# Fitting a minibinder to a TonB C-terminal domain

How do you grip a surface that mixes nonpolar side chains, an exposed strand backbone and charges of both signs? The first call for a close fit, the second for hydrogen-bond partners, and the third for well-placed countercharges. That is the problem posed by this site on a bacterial TonB C-terminal domain-containing protein, approached here with a 92-residue minibinder. All structures and outcomes below come from computation, and none was measured in an experiment.

Target sequence: MTRALLSAVVLASAVALAQGAPSKAPSGGKSAPTKPAPAKRDGPDVERLPFTPDSIRQVVQHHQGRIQECYEDHMAEKDRTVQGKLMTTFTIDPNGLVKDARVVKKSSTLKDPSLHDCVQAVLSSMTFPKPPDGADHPIEYPFNLKAIE

Starting binder: MKEVLKNILNSFTEEQKEIMYKNLEKMVENRENPDGGLSSKSIFIIALGQLNLTYKEYLKKFISDEEIEEFLDWLDSDEAFELIKELIEKYQ

Predicted starting complex, target first:
């Protein structure tokens, strides 16, 4: 009695494999990173901006507060009288992303390496309108930094 | 390098010249701005991109590969600045 019927039920329960498959046993289906914050309206909508010098300046100026935070975190808290220039370079790639962001030490009066690293990270995080020619665009951009009153 | 810039500007259609001369005005404005801004080299490269021209490929029509970087660096010189102001006035 018990031996034959239980075996048949267990085999029928193997159909639960279909549930396993649709139950998305590959846990990975939902572990994929969701778009973290599609509605971050903090900056210019670069998709709506033309590729022009004014648009590039506007994107950089939108992030000026983050550049200023680098200065405040690494310079002004130590000595608010220290002010000066950071000459930067970076490249806008065909997708509007930044690569090769650097502070040009020789052309900069602010020499603190932690400040340079902070600024380079901010520049690397920026996005720009896509170049219509599909090529790299090297940019030279000086920042004049001082303590804000 | 003056003749190179003039030859490049004269190669443009009237619609392209309109765009390029607005960018030349930006070069003057940024050079005179004590807060800084994009270099003339950067503005020129961006302006060619705005016209859908790849700057290295377009400039090779006028100068050798070795001269491209020299020309772009020259755009930020005092000589280039004075010439650009003159060209803007004549374009009016």
């Amino acid at each position: 009695m018990t031996r034959a019927l239980l075996s048949a039920v267990v085999l029928a329960s193997a159909v639960a494999l279909a549930q396993g498959a649709p139950s998305k046993a590959p846990s990975g289906g939902k572990s994929a990173p969701t778009k973290p914050a599609p509605a971050k309206r903090d900056g210019p909508d670069v998709e709506r901006l033309p590729f022009t010098p004014d648009s590039i300046r506007q994107v950089v100026q939108h992030h000026q507060g983050r550049i200023q935070e680098c200065y405040e975190d690494h310079m002004a808290e130590k000595d608010r009288t220290v002010q000066g220039k950071l000459m930067t370079t970076f490249t806008i790639d065909p997708n509007g992303l930044v690569k090769d962001a650097r502070v040009v030490k020789k052309s900069s009066t602010l020499k603190d390496p932690s400040l340079h690293d902070c600024v380079q990270a901010v520049l690397s995080s920026m996005t720009f309108p896509k170049p219509p020619d599909g090529a790299d665009h090297p940019i030279e951009y000086p920042f004049n930094l001082k303590a804000i009153e | 390098m003056k003749e190179v810039l003039k030859n490049i500007l004269n190669s443009f259609t009237e619609e392209q010249k309109e765009i390029m001369y607005k960018n030349l005005e930006k070069m003057v404005e940024n050079r005179e701005n004590p807060d800084g801004g994009l270099s003339s080299k950067s503005i020129f490269i961006i302006a060619l991109g705005q016209l859908n021209l790849t700057y290295k490929e377009y400039l090779k029509k006028f100068i050798s590969d070795e001269e491209i970087e020299e020309f772009l660096d020259w755009l930020d010189s005092d000589e280039a600045f004075e010439l650009i102001k003159e060209l803007i006035e004549k374009y009016q």

At the outset, the binder's helix 3 lies across the target's Phe51 to Ile56 and its strand from His137 to Glu140. Helix 2 faces the target's Pro53 and Asp54, and the loop between the two helices reaches its Tyr141 and Asn144. Every mutation is in the binder, and each variant is made from and compared with the running best, initially the starting design.

## The strand and the neighboring nonpolar patch

What happens when Ser39, in the loop before helix 3, changes to Thr?

Result: The mutation is predicted to improve binding greatly, and this variant becomes the running best. Serine hydrogen-bonds to the target's Glu140. Threonine keeps that bond and also rests against the residue, while the binder's Ser42 gains contact with the target's Ile139. The extra methyl group probably tightens the fit without sacrificing the hydroxyl.

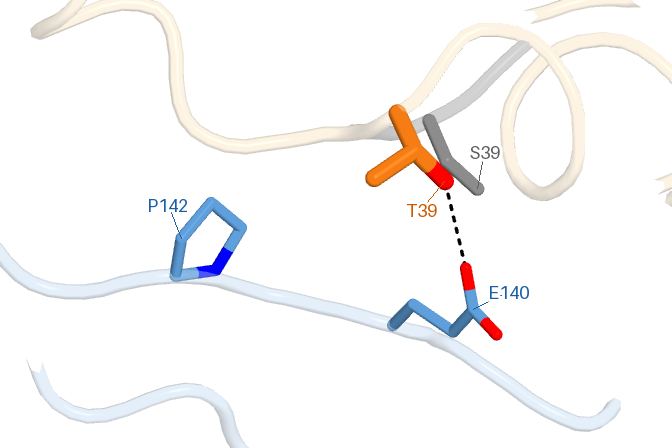
Ser39 to Thr beside the target's Glu140 and Pro142, with the old side chain in gray, the new one in orange and target residues in blue. Dashes in these pictures mark polar contacts in a single prediction; the description keeps to bonds found in a majority of the models.

How does the design respond to Asp35 to His in the loop, with Ile45 to Thr and Ile46 to His in helix 3?

Result: It ranks far worse, and no reliable bound arrangement emerges. Asp35 only grazed the target, but Ile45 covered the target's His137 and Pro138, and Ile46 nestled among its Phe51, Thr52, Pro53, Ile56 and Ile139. Making both isoleucines more polar plausibly undermines the hydrophobic center, though the three mutations cannot be separated.

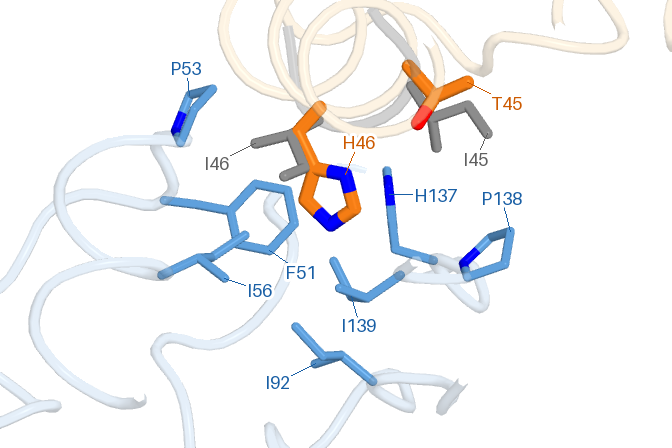
Ile46 to His and Ile45 to Thr near the target's Phe51, Pro53, Ile56 and His137 to Ile139.

What about Lys41 to Asn in helix 3, together with Leu53 to Arg in the loop after it?

Result: The pair is predicted to destabilize the complex severely. Lys41 lay along the target's Glu140 and formed a salt bridge with it, whereas the shorter, neutral asparagine offers just a hydrogen bond. Binder position 53 only brushes the target's Asp133 either way. The binder's Thr54 gains a hydrogen bond to that aspartate, but the lost charge pair likely matters more.

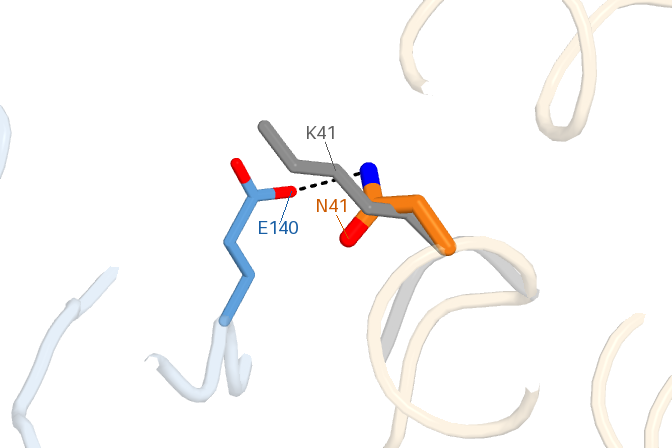
Lys41 to Asn next to the target's Glu140.

Where do Lys26 to Arg in helix 2, Pro34 to Asn in the loop and Ile43 to Leu in helix 3 take the design?

Result: The variant ranks far worse. Arg26 preserves the salt bridge to the target's Asp54, Leu43 still meets its Pro53, and Asn34 makes a backbone hydrogen bond to its Asn144. Elsewhere, the binder's Asn23 and Ser42 lose touch with the target's Pro53 and Ile139, respectively. These modest shifts do not readily explain so large a drop.

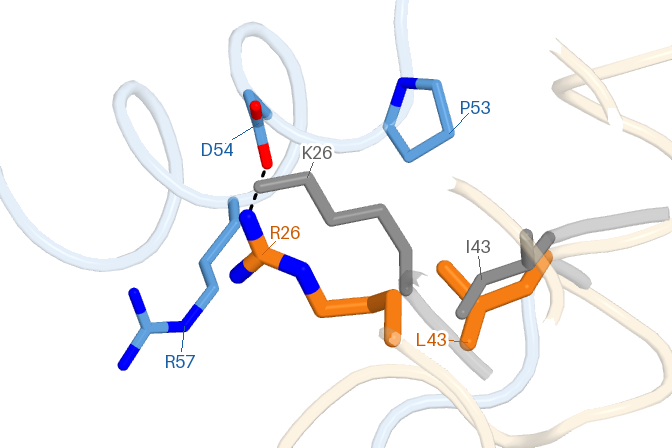
Lys26 to Arg and Ile43 to Leu near the target's Pro53, Asp54 and Arg57.

## Helices 2 and 3 and their connecting loop

What follows from Asn30 to Phe in helix 2, combined with Lys41 to Arg?

Result: This combination is predicted to improve binding, and both mutations are carried forward. Asn30 had no lasting partner, but phenylalanine lies against the target's Arg57, a residue whose flat, charged end suits an aromatic ring. Arg41 retains lysine's close contact and salt bridge with the target's Glu140, although the binder's Thr39 loses its hydrogen bond there. Either mutation, or both, could supply the gain.

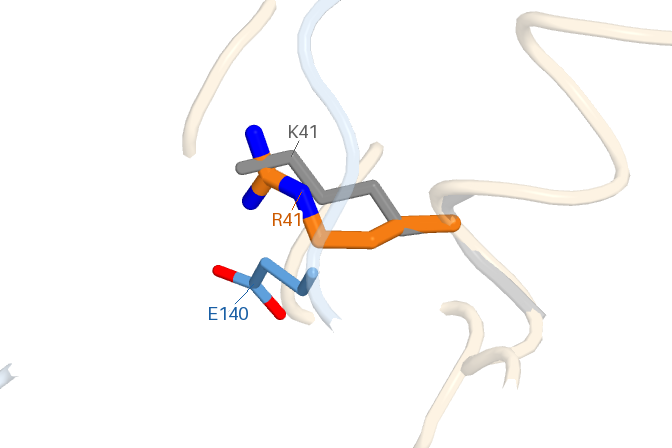
Lys41 to Arg beside the target's Glu140.

How do Leu38 to Val in the loop and Ile46 to Tyr fare together?

Result: They are predicted to impair binding greatly. Val38 keeps leucine's contacts with the target's Pro53, Ile56 and Tyr141 and adds its Ile139. Tyr46 hydrogen-bonds to the backbone of the target's Phe51 but no longer reaches its Ile56 or Ile139. The binder also loses the Arg41 salt bridge and the contact between Ile45 and the target's His137. A ring too large for this spot may be displacing helix 3.

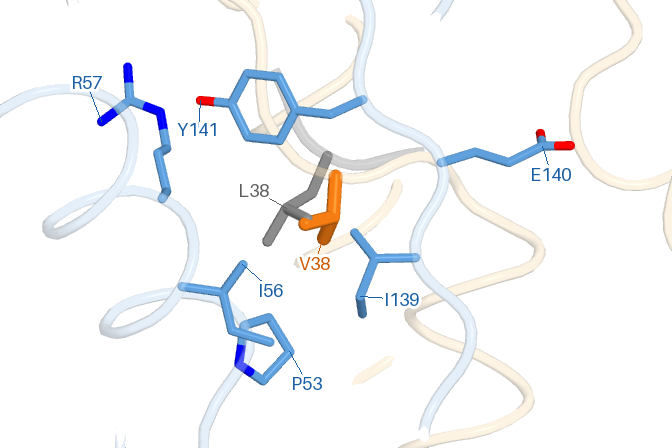
Leu38 to Val among the target's Pro53, Ile56, Arg57 and Ile139 to Tyr141.

What does Arg41 to Gln do on its own?

Result: The variant ranks worse, so arginine stays. Glutamine still lies against the target's Glu140, but a hydrogen bond replaces the salt bridge. The binder's Glu29 also moves near the target's similarly charged Asp54. Since this mutation stands alone, it is good evidence that positive charge helps at position 41.

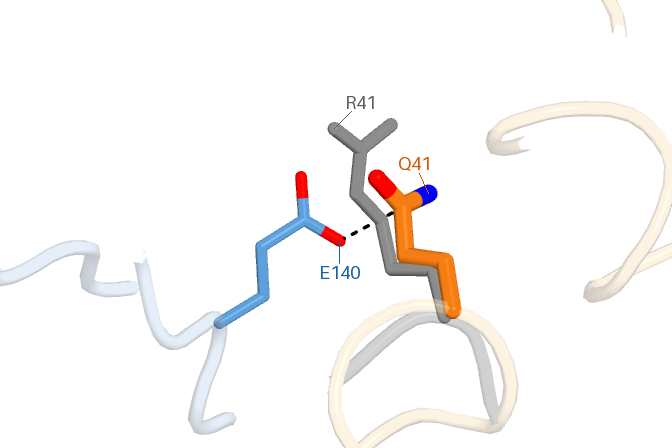
Arg41 to Gln next to the target's Glu140.

Suppose Asn23 changes to Gly in helix 2, along with Leu38 to Lys and Thr39 to Trp: what then?

Result: The ranking is far worse, and the binder cannot be placed on the target with confidence. Asn23 had touched the target's Pro53, Leu38 had occupied largely nonpolar surroundings, and Thr39 had fitted against the target's Glu140 and Pro142. A helix-weakening glycine, a buried charge and a bulky ring could each be responsible.

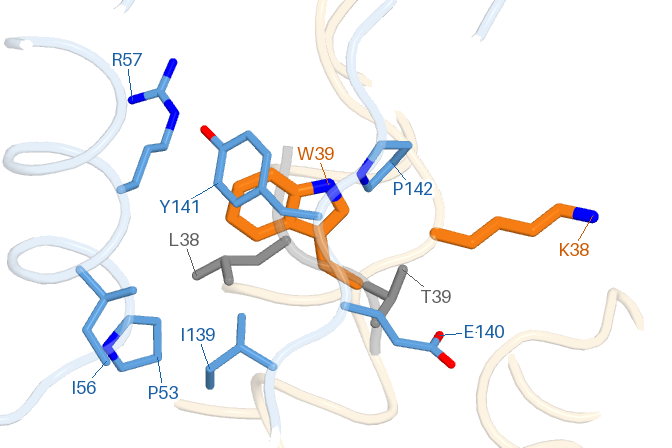
Thr39 to Trp and Leu38 to Lys, laid onto the earlier design's pose, near the target's Pro53, Ile56, Arg57 and Ile139 to Pro142.

## The rim near the target's Arg57 and Asp133

What is the effect of adding a hydroxyl, by changing Phe30 to Tyr?

Result: The ranking is essentially unchanged, and phenylalanine is retained. Tyrosine keeps the ring against the target's Arg57 and adds a hydrogen bond to its Asp54. An exposed hydrogen bond often just replaces one to water, which may explain the lack of gain.

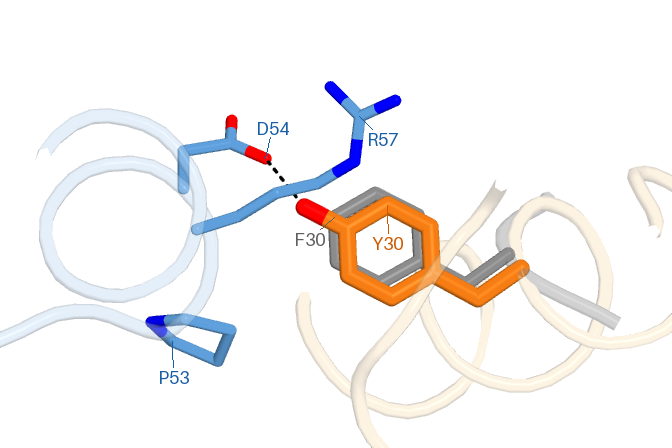
Phe30 to Tyr near the target's Pro53, Asp54 and Arg57.

And Phe30 to Asp, paired with Asn52 to Gly in the loop after helix 3?

Result: The pair is predicted to destabilize the complex. Aspartate trades the ring's contact with the target's Arg57 for a salt bridge, and the binder's Gly36 loses its backbone hydrogen bond to that arginine. Asn52 had skimmed the target's Pro132 and Asp133, while glycine skims only the latter. An aromatic face may serve better than a countercharge here, though the glycine's flexibility could also cost something.

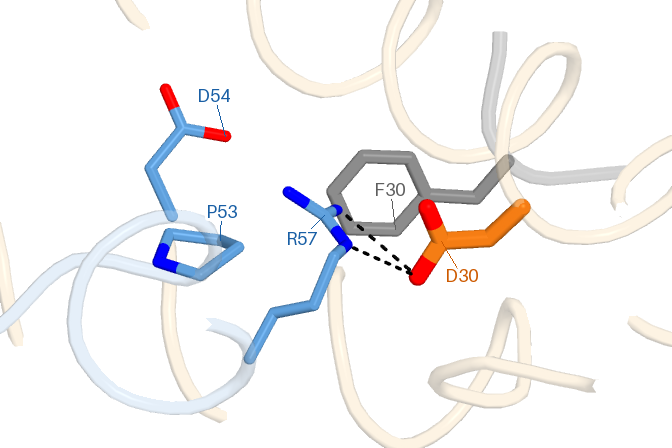
Phe30 to Asp near the target's Pro53, Asp54 and Arg57.

What comes of the loop mutations Asn33 to Leu and Asn52 to Lys, plus Glu57 to Asp in helix 4?

Result: The variant ranks about level with the running best and is not adopted. Leu33 and Lys52 turn glancing contacts into closer ones with the target's Arg57 and Pro132, respectively, while binder position 57 still has no consistent partner. The binder's Gln50 gains a hydrogen bond to the target's backbone, but Gly36 loses its bond to the target's Arg57. These peripheral changes may be minor or may cancel.

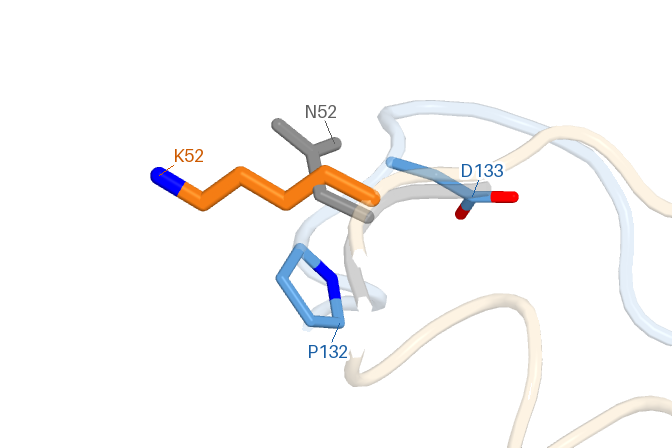
Asn52 to Lys beside the target's Pro132 and Asp133.

## Helix 3 and its surroundings

How does Ser42 to Asn in helix 3 work out alongside Leu53 to Lys?

Result: The variant is predicted to impair binding sharply. Asn42 keeps serine's hydrogen bond to the backbone of the target's Glu140 but loses contact with its Ile139. The binder's Thr39 and Arg41 also stop fitting closely against that glutamate. Lys53, like leucine, hardly reaches the target's Asp133, so the likelier cause is asparagine crowding a spot sized for serine.

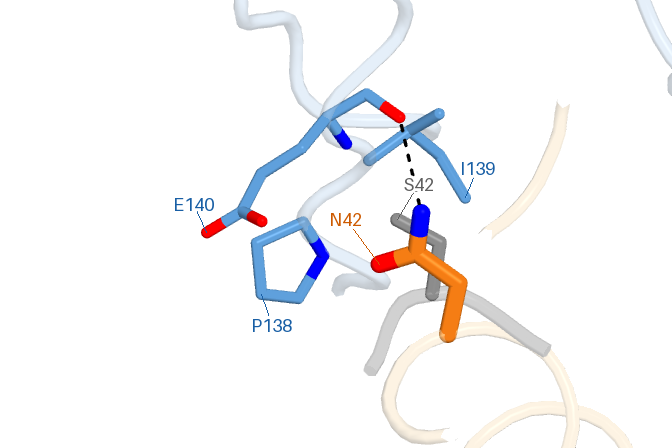
Ser42 to Asn beside the target's Pro138, Ile139 and Glu140.

What if Leu38 to Ile, Arg41 to Glu and Ile45 to Met are made at once?

Result: The design ranks far worse. Ile38 keeps leucine's contacts and adds the target's Ile139, but Glu41 sets a negative charge beside the target's Glu140, where the salt bridge was. Met45 no longer touches the target's His137, and the binder's Tyr55 leaves its Pro138. Repulsion fits the other results at position 41, although looser packing may contribute.

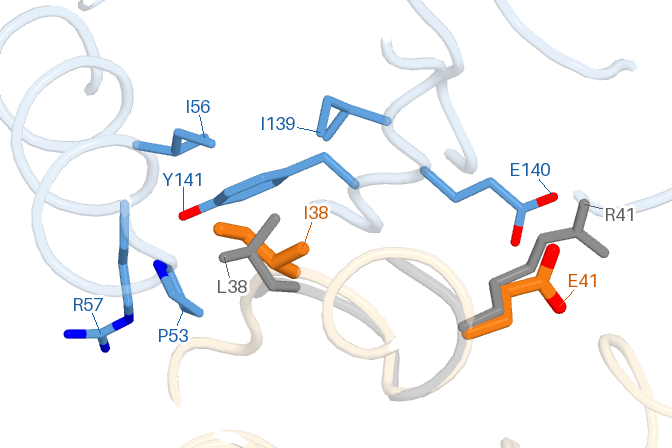
Leu38 to Ile and Arg41 to Glu near the target's Pro53, Ile56, Arg57 and Ile139 to Tyr141.

How does the complex respond to three loop mutations, Asp35 to Glu, Leu38 to Ala and Leu53 to Lys?

Result: They are predicted to stabilize it, and this variant becomes the running best. Glu35 gives up a backbone hydrogen bond to the target's Arg57 and just grazes its Gln61. Ala38 keeps only the contact with the target's Tyr141, and Lys53 stays peripheral. Meanwhile, the binder's Lys26 settles against the target's Pro53, and Glu29 forms a salt bridge with the target's Arg57, despite nearing its Asp54. A smaller residue 38 may let helix 2 seat more closely, but no variant isolates that effect.

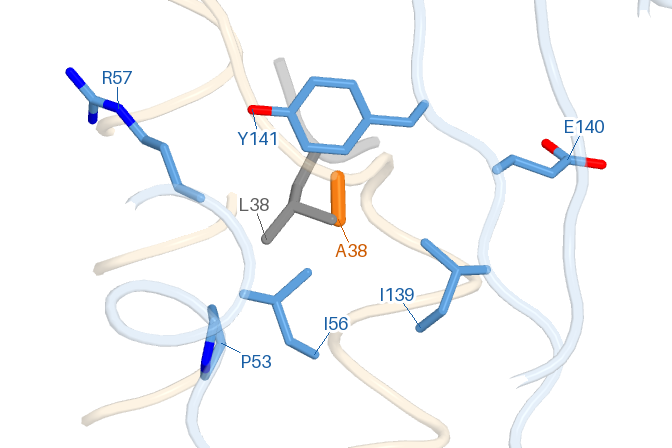
Leu38 to Ala among the target's Pro53, Ile56, Arg57 and Ile139 to Tyr141.

What difference does Glu35 to Trp make?

Result: The ranking hardly moves, and glutamate stays. Tryptophan exchanges a faint contact with the target's Gln61 for an equally faint one with its Asn144. This position seems too far out for a large ring to find useful surface.

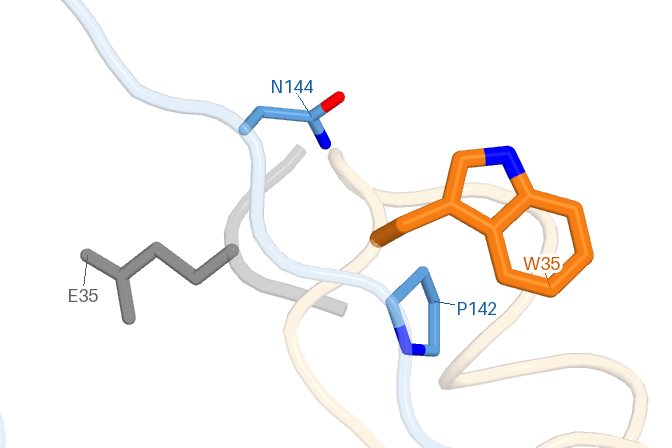
Glu35 to Trp near the target's Pro142 and Asn144, with the old binder laid onto the new pose.

What happens with Lys26 to Arg, Phe30 to Val and Ile46 to Trp?

Result: The variant ranks far worse and yields no trustworthy docked structure. Lys26 had paired with the target's Asp54, Phe30 had covered its Pro53 and Arg57, and Ile46 had filled the nonpolar center. Tryptophan probably overfills that space, consistent with the histidine and tyrosine variants, though position 46 was never changed alone.

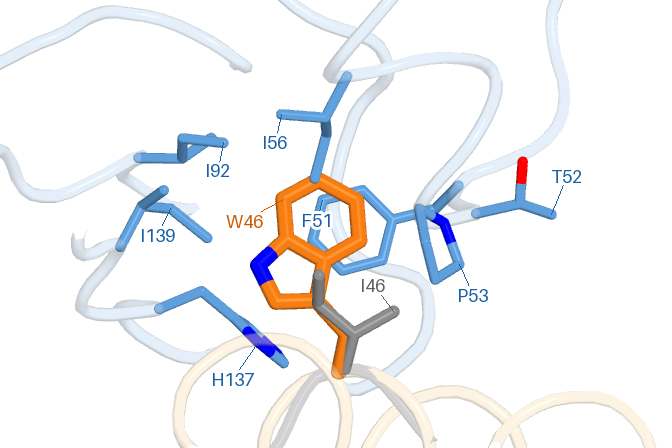
Ile46 to Trp, laid onto the earlier design's pose, near the target's Phe51 to Pro53, Ile56, His137 and Ile139.

## What this target wants from a binder

The best design overall carries Asn30 to Phe, Asp35 to Glu, Leu38 to Ala, Ser39 to Thr, Lys41 to Arg and Leu53 to Lys. It ranks far better than the start, and its interface is predicted with confidence.

Final binder: MKEVLKNILNSFTEEQKEIMYKNLEKMVEFRENPEGGATSRSIFIIALGQLNKTYKEYLKKFISDEEIEEFLDWLDSDEAFELIKELIEKYQ

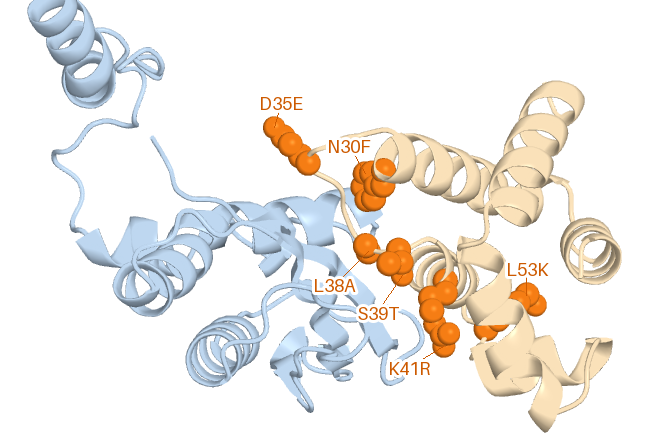
The whole final complex, with the target in pale blue, the binder in pale orange and side chains that differ from the start as orange spheres.

At the center, the predictions favor branched aliphatic side chains: Ile46 among the target's Phe51, Pro53, Ile56 and Ile139, Ile45 over its His137 and Pro138, and Ile43 against its Pro53. Around the target's Glu140, they favor a compact Thr39, a small Ser42 that hydrogen-bonds to the backbone, and a long, positive side chain at position 41. The single mutations at positions 39 and 41 give the firmest evidence.

On helix 2, they favor Phe or Tyr at position 30 against the target's Arg57, with Lys26 and Glu29 pairing with its Asp54 and Arg57. Alanine is sufficient at position 38, and position 35 appears tolerant.

The predictions argue against a neutral or acidic residue at position 41 and, less directly, against rings at position 46 or extra bulk at position 42. They also suggest avoiding any trade of central fit for more contacts at the rim.